A minibinder against a Cupriavidus porin, followed mutation by mutation

The binder covers one face of a β-sheet in the target, a porin from a Cupriavidus bacterium. Porins are barrel-shaped proteins that let small solutes cross the outer membrane of bacteria. The covered face is mostly small and greasy, rich in alanine, valine and glycine with one exposed phenylalanine, but it also carries a few charged residues. Beside it lie a polar loop and the exposed edge of a strand, which can pair with a strand from a partner.

Target sequence: MGVSVLYTNVRFNYLDNTRLTVNNGEISVTDYITPNLMVGAAYIYTWGDYRPMDNSPKWHQVNLGADYFLSKRTDLFLVGIYQHAAGDATYAQIYTLSPSSTKTQVSAVAGIRHKF

Starting binder, 65 residues: DDDDYADSIFGRVRRLLEPPPPPLKIVIIIEVDPTTTIAIVALLEEDKKGKKSLIIAVIVVYNEN

The starting binder used two elements. Its helix 1 lay across the sheet: binder F10 sat among target S28, T30, G40, A41, A42, N63 and V79, binder I9 covered G65, A66, D67 and V79, and binder R12 formed salt bridges with D67 and D75. Its strand 3 paired, backbone to backbone, with the target strand running from V106 to F116. Structures and outcomes alike are computed: each effect comes from comparing how a prediction model scored the interface of one design and the next, and nothing was measured.

The first design carried three mutations, F10→A in helix 1 and V61→I and E64→D at the end of strand 3 and just beyond it. It was far less likely to bind than the parent sequence, by the model, so the parent was kept. In the parent, binder F10 filled the patch around target A42 and V79, V61 lay on L97 and Q105, and E64 touched T102 while its backbone hydrogen-bonded to S101. With all three changed, the model no longer settled on a placement for the binder, so no new contacts can be read. Losing the large F10 side chain may have mattered most, but the three were not separated.

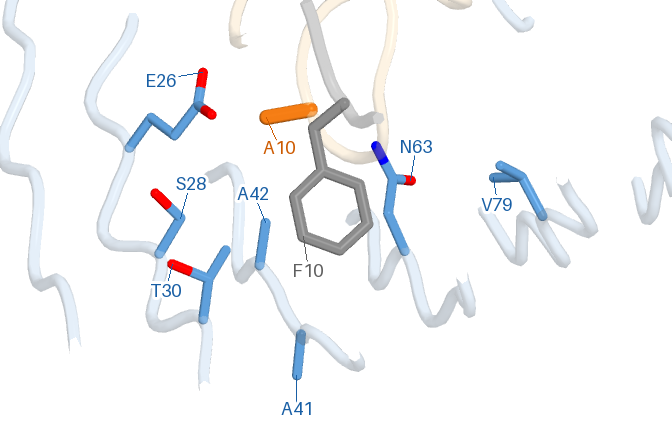
Binder mutation F10→A, old side chain gray and new one orange, with target residues E26, S28, T30, A41, A42, N63 and V79 in blue. Each close-up shows one of several predicted models, with close polar atoms joined by dashes; the text follows the consensus of the predictions, so the two can differ.

The next design had S8→G, just ahead of helix 1. Predicted affinity stayed about level, and the parent sequence was retained. Neither S8 nor G8 made a steady contact with the target. Nearby, binder Y5 lost its contacts with target S4 and L6 and its hydrogen bond to E26, while binder R14 gained a salt bridge with E26. These changes may have offset each other.

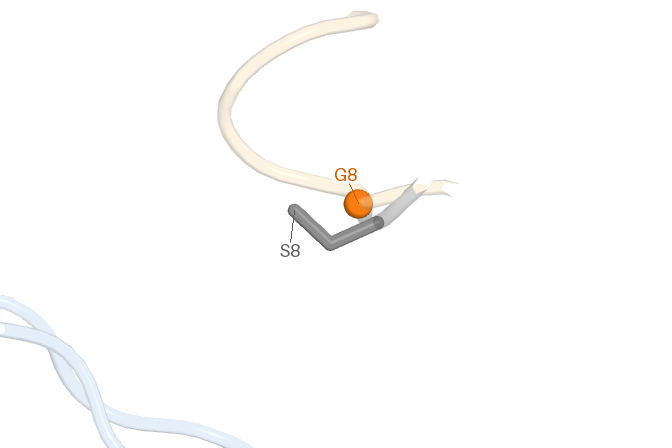
Binder mutation S8→G, with no target residue close enough to be drawn.

Two strand 3 mutations followed together, K52→W and V61→L. The model saw little difference in binding, and the parent sequence stayed in place. Binder residue 52 met target F116 through backbone hydrogen bonding, which W52 preserved, and its new ring found no target contact of its own. L61 still covered L97 and Q105 and also reached S98. Extra greasy bulk at the edge of this polar loop apparently brought little.

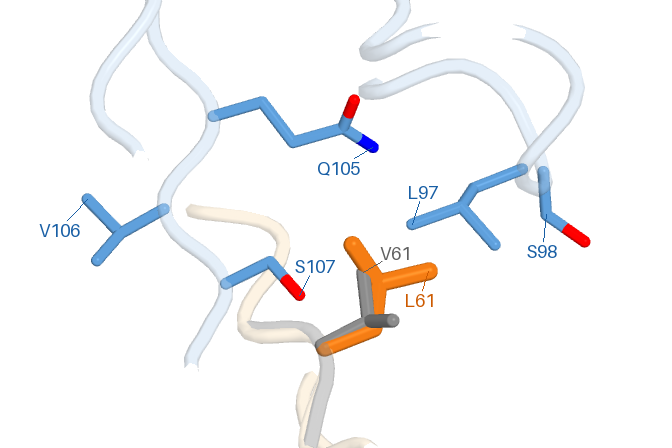
Binder mutation V61→L beside target residues L97, S98, Q105, V106 and S107.

K25→A, in strand 1, was then paired with E64→N, in the loop after strand 3. Predicted affinity rose, and this design became the parent sequence. Binder residue 25 had no steady contact with the target before or after. At position 64, the backbone hydrogen bond moved from target S101 to T102, and the side-chain contact with T102 was lost. Elsewhere, binder E18 came to rest on target Y95 and T96, while P19 let go of T96. The gain belongs to the pair, and the contacts do not show which mutation drove it.

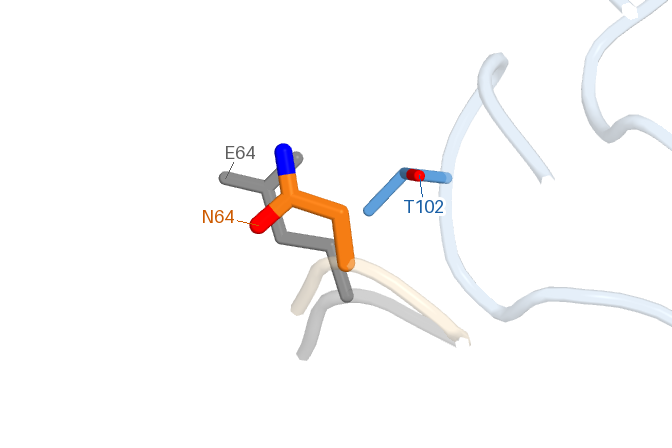
Binder mutation E64→N beside target residue T102.

The next design changed only F10, to V. It was predicted to destabilize the complex severely, and the parent sequence was unchanged. F10 had covered a broad patch from target S28 and T30 across G40, A41 and A42 to N63, L64 and V79. V10 kept only marginal contact with E26, A42, N63 and Y95. Binder V13 also lost V109, and E18 lost Y95 and T96; a new salt bridge between binder D7 and target R113 did not make up for this. V is greasy too, so size is the likely issue: it is too small to fill the space that F occupied.

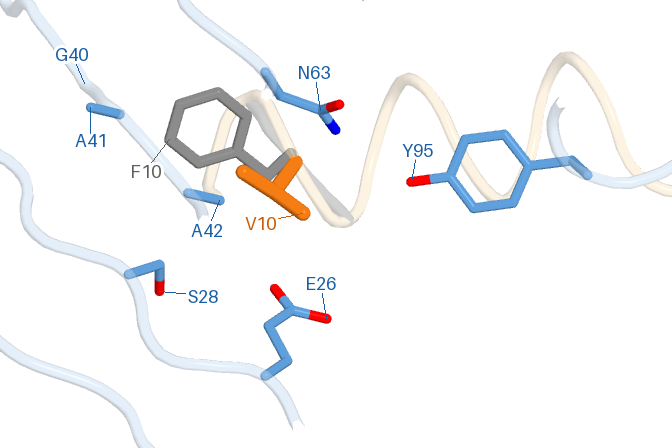
Binder mutation F10→V beside target residues E26, S28, G40, A41, A42, N63 and Y95.

Two neighbors in helix 1 were then changed together, I9→D and F10→W. The model put this design far below the parent sequence, which was kept. I9 had rested on target G65, A66, D67 and V79, and F10 on the patch around A42. No dependable placement came out for the double mutant. An acid at position 9 would sit in a largely greasy spot near the like-charged D67, a plausible source of trouble, though the part played by the larger W10 cannot be separated from it.

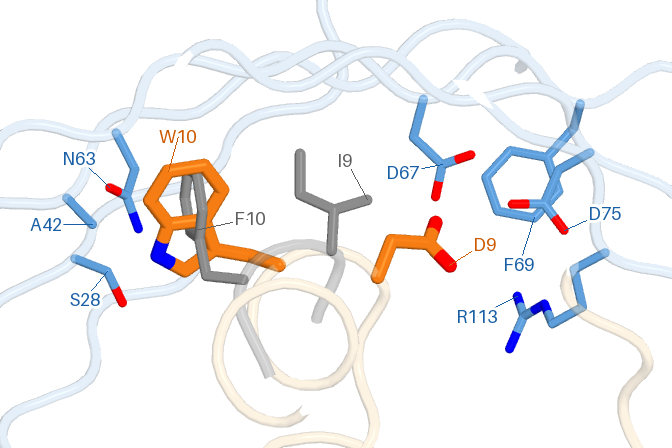
Binder mutations I9→D and F10→W, the variant laid onto the earlier design's pose, with target residues S28, A42, N63, D67, F69, D75 and R113.

V61→A came next, alone, near the end of strand 3. Predicted affinity was essentially unchanged, and the parent sequence carried on. V61 had touched target L97 and Q105; the smaller A61 kept only L97. The lost contact with Q105 seems to have added little to the predicted binding.

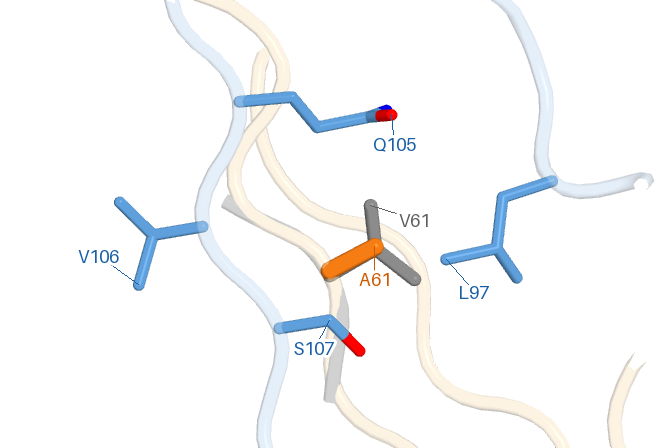
Binder mutation V61→A beside target residues L97, Q105, V106 and S107.

In helix 1, R14→I was tried by itself. The design was less likely to bind, by the model, and was not carried forward. The long R14 side chain had lain along target Y95. I14 had only marginal contact with E26, A42, N63 and Y95. Binder I9 shifted as well, giving up G65 and A66 for F77 and R113, and F10 lost S28. The shorter side chain probably could not cover Y95 as R14 did.

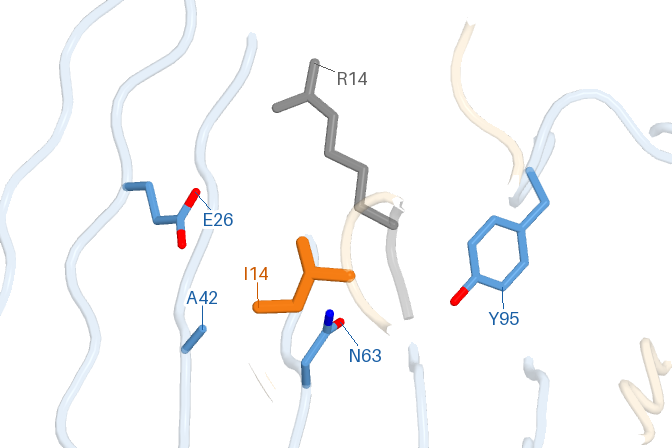
Binder mutation R14→I beside target residues E26, A42, N63 and Y95.

Three mutations then arrived at once: I9→T in helix 1, with I55→V and V60→H in strand 3. Predicted affinity fell steeply, and the parent sequence was kept. I9 had covered target G65, A66, D67 and V79, I55 had rested on F77 and R113, and V60 had held S107 and A108 through its backbone. The model gave no trustworthy placement for the triple mutant. The more polar T9 may suit the greasy sheet less well than I9, but any of the three could be responsible.

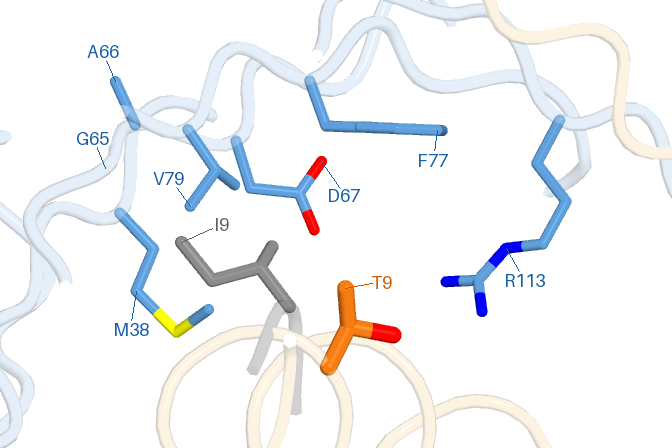
Binder mutation I9→T beside target residues M38, G65, A66, D67, F77, V79 and R113.

D2→N, near the start of the binder, was combined with N64→R, in the loop after strand 3. The computed result was a near tie, and the parent sequence stayed. Binder residue 2 only grazed target L6 in either form. R64 kept the backbone hydrogen bond to T102 and added one to S101, yet its long, charged side chain gained no contact of its own, in keeping with the flat result.

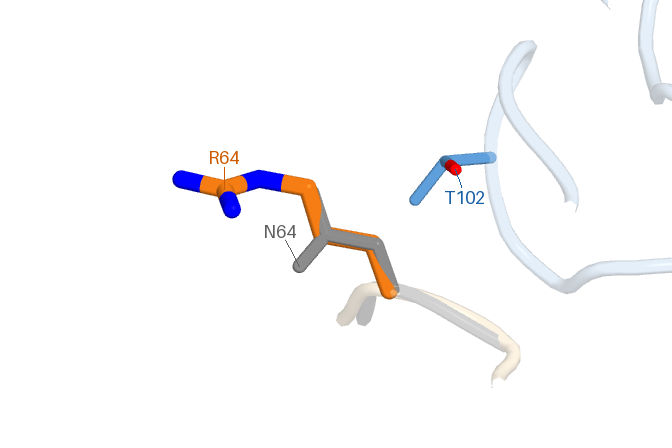
Binder mutation N64→R beside target residue T102.

The following design joined D2→L with R12→M, in helix 1. The model rated it about equal to the parent sequence, which was retained. L2 lost the slight touch on target L6. R12 had formed salt bridges with target D67 and D75 while lying on F77 and close to the like-charged R113. M12 gave up both salt bridges but still covered F77 and R113. Keeping that contact may have compensated for the lost charge pairing.

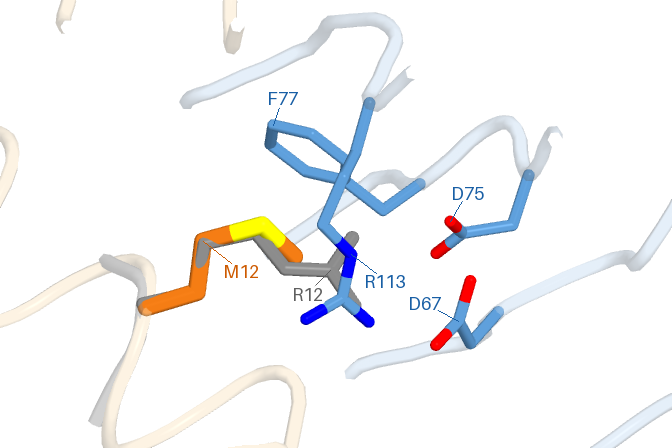
Binder mutation R12→M beside target residues D67, D75, F77 and R113.

Two arginines of helix 1 were then replaced together, R12→Y and R14→A. This was predicted to destabilize the complex strongly, and the parent sequence remained. Neither Y12 nor A14 made a steady contact, so the salt bridges to target D67 and D75 went, along with these residues' coverage of F77, R113 and Y95. Binder L16 also came off F77, and L17 off L97. The likely cause is the loss of so much contact at once, though the shares of the two mutations are unknown.

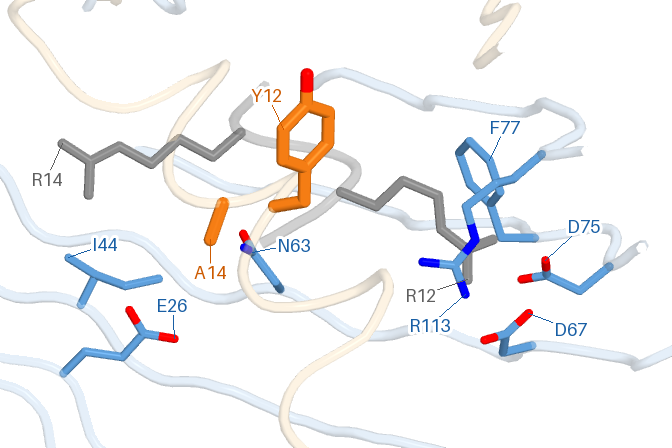
Binder mutations R12→Y and R14→A beside target residues E26, I44, N63, D67, D75, F77 and R113.

L17→I, near the end of helix 1, was tested alone. Predicted affinity rose, and the mutant became the new parent sequence. I17 kept everything L17 had: contact with target Y95 and L97, and a backbone hydrogen bond to T96. Two contacts elsewhere even disappeared, binder Y5's hydrogen bond to E26 and F10's touch on T30. The contact list therefore does not explain the gain; I and L are similarly greasy and differ only in where they branch.

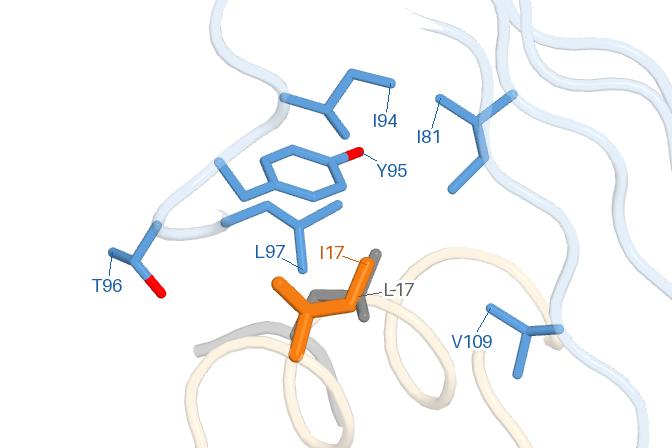
Binder mutation L17→I beside target residues I81, I94, Y95, T96, L97 and V109.

The next design paired R14→W in helix 1 with V61→F in strand 3. It was far less likely to bind, by the model, and the parent sequence was kept. W14 was well occupied, lying on target A42, I44, N63 and V79 and hydrogen-bonding to E26. But the whole binder had shifted, and I9 lost G65, A66 and V79. F61 left L97 and Q105 and only brushed V106 and S107. Bulky aromatic rings at these positions probably did not fit the original arrangement, though the two were not tested apart.

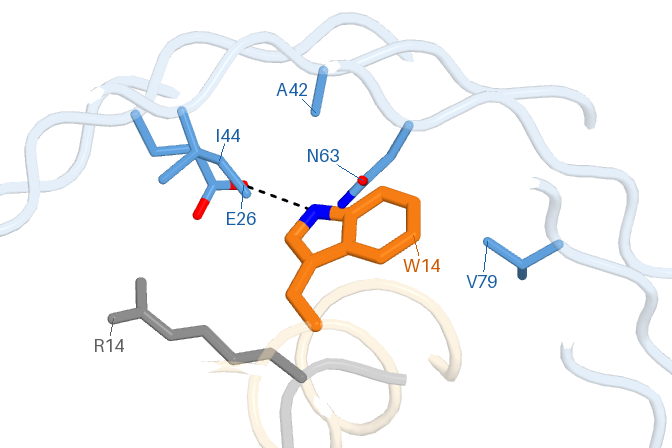
Binder mutation R14→W, the old binder laid onto the new pose, with target residues E26, A42, I44, N63 and V79.

F10→N in helix 1, E18→L just after it and N65→M at the end of the binder were tried together. Predicted affinity dropped sharply, leaving the parent sequence in place. N10 kept only target S28 out of the wide patch F10 had covered. L18 barely met Y95, and M65 lost a hydrogen bond to S101. Binder V13 and I17 loosened too. A small polar side chain at position 10 is a poor match for a greasy patch, which probably contributed, but the other two mutations may have as well.

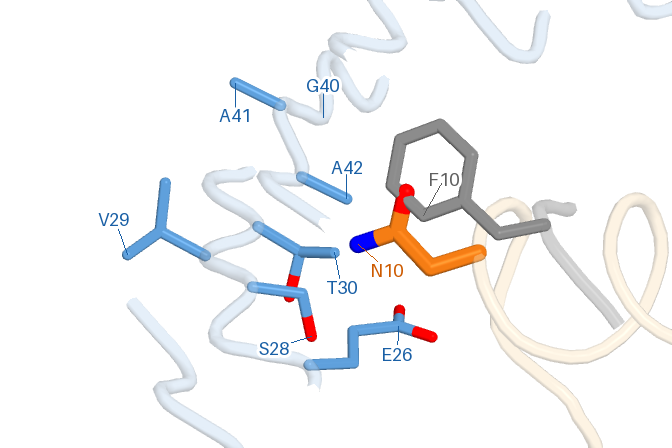
Binder mutation F10→N beside target residues E26, S28, V29, T30, G40, A41 and A42.

Three strand mutations came next: I26→E in strand 1, A39→Q in strand 2 and V61→T in strand 3. The model predicted a more stable complex, and this design became the parent sequence. The binder's new E26 made no steady target contact, and Q39 only grazed target L97. T61 kept V61's contacts with L97 and Q105 and added a hydrogen bond to S107. That bond is a reasonable explanation, since T is close to V in size but can hydrogen-bond, yet the three mutations were not separated.

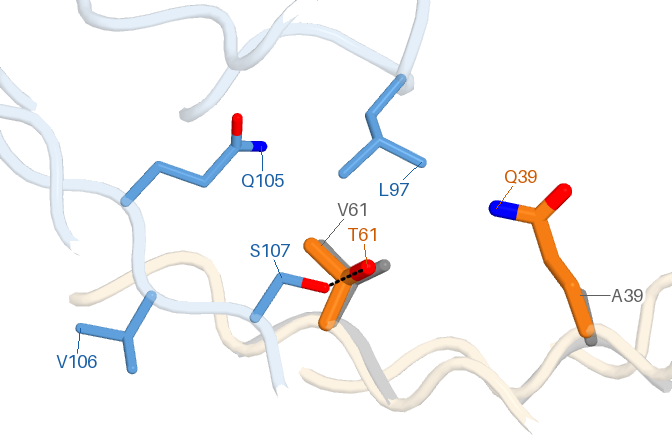
Binder mutations V61→T and A39→Q beside target residues L97, Q105, V106 and S107.

L16→I in helix 1 was joined by K51→D and K52→I in strand 3. Predicted affinity hardly moved, and the parent sequence was retained. I16 kept target F77 and added V109. D51 formed a salt bridge with K115, as did binder D47, while S53 let go of K115. I52 kept its backbone pairing with F116 and gained side-chain contact with it. These look like sensible additions of opposite charge and greasy surface, and the contacts do not say why they counted for so little.

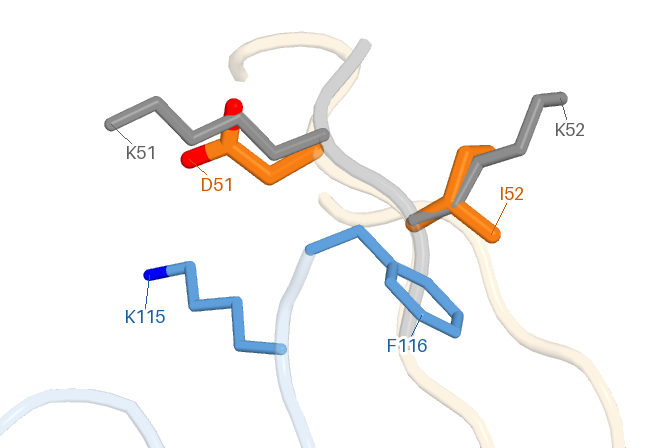
Binder mutations K52→I and K51→D beside target residues K115 and F116.

V32→G in strand 1, P34→A in the loop after it and K52→I in strand 3 formed another design. It was predicted to bind less well than the parent sequence, which was kept. I52 again paired with target F116 and touched its side chain. Binder residues 32 and 34 had no steady target contact in either form, so the interface does not account for the drop. Flexible G in a strand may have weakened the binder's own fold, but that is only a guess.

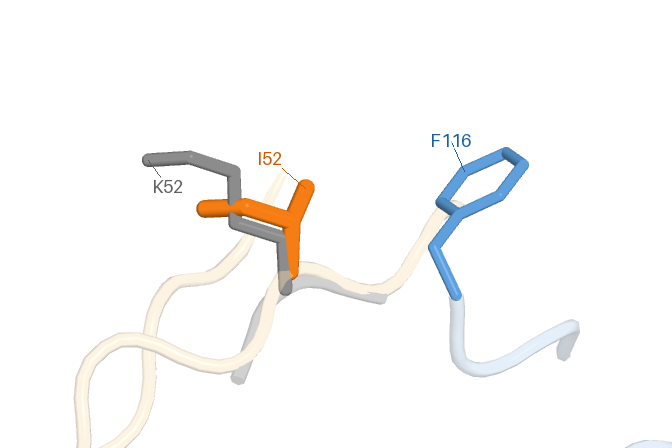
Binder mutation K52→I beside target residue F116.

The best design overall was therefore the parent sequence carrying K25→A, E64→N, L17→I, I26→E, A39→Q and V61→T. The model predicted it to bind far better than the starting binder, with a confidently placed interface.

Final binder: DDDDYADSIFGRVRRLIEPPPPPLAEVIIIEVDPTTTIQIVALLEEDKKGKKSLIIAVIVTYNNN

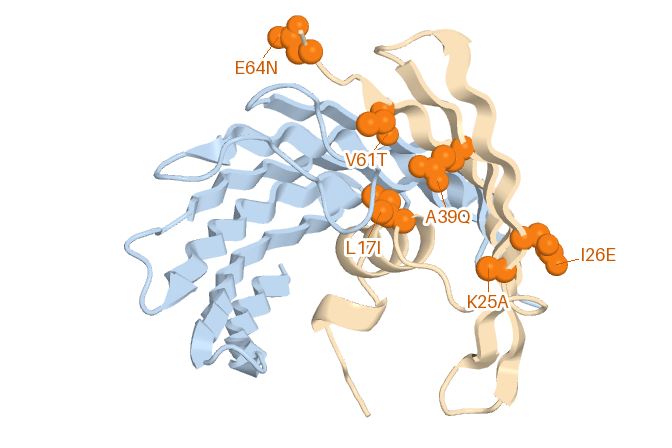
The whole final complex, target pale blue and binder pale orange, with the side chains that differ from the start as orange spheres.

What this target seems to want, as far as the predictions go, is a greasy helix across its sheet and a strand paired with its edge. Binder position 10 appears to carry the most weight. The predictions favor F there, spread over target S28, A41, A42, N63 and V79. V alone was much worse, and A, N and W each appeared in designs that fell far behind, though always with other mutations. Position 9 probably wants a greasy side chain such as I against G65, A66 and V79; D and T both featured in large losses, but never alone.

At position 14 the predictions favor a long R lying along target Y95. I was worse by itself, and A and W came in poor combinations. At position 12, contact with target F77 and R113 may matter more than the salt bridges to D67 and D75, since M held level without them, while Y, changed alongside R14, lost its contacts in a much weaker design. At position 17, I was favored over L against Y95 and L97, for reasons the contacts do not show.

Strand 3 should keep its backbone pairing with target residues V106 to F116. Position 61, near its end, is tolerant: A held level alone and L did so alongside K52→W, while T, able to hydrogen-bond to S107, came with a gain shared with two other mutations. F there is best avoided, though its one test also included R14→W. In the loop beyond, N64 formed part of an improved pair, and R offered no clear advantage. At position 52, W and I kept the pairing with F116 without any predicted gain, and I also appeared in one weaker combination. The predictions favor protecting the greasy contacts of helix 1 first, and making small, polar adjustments around the loop afterwards.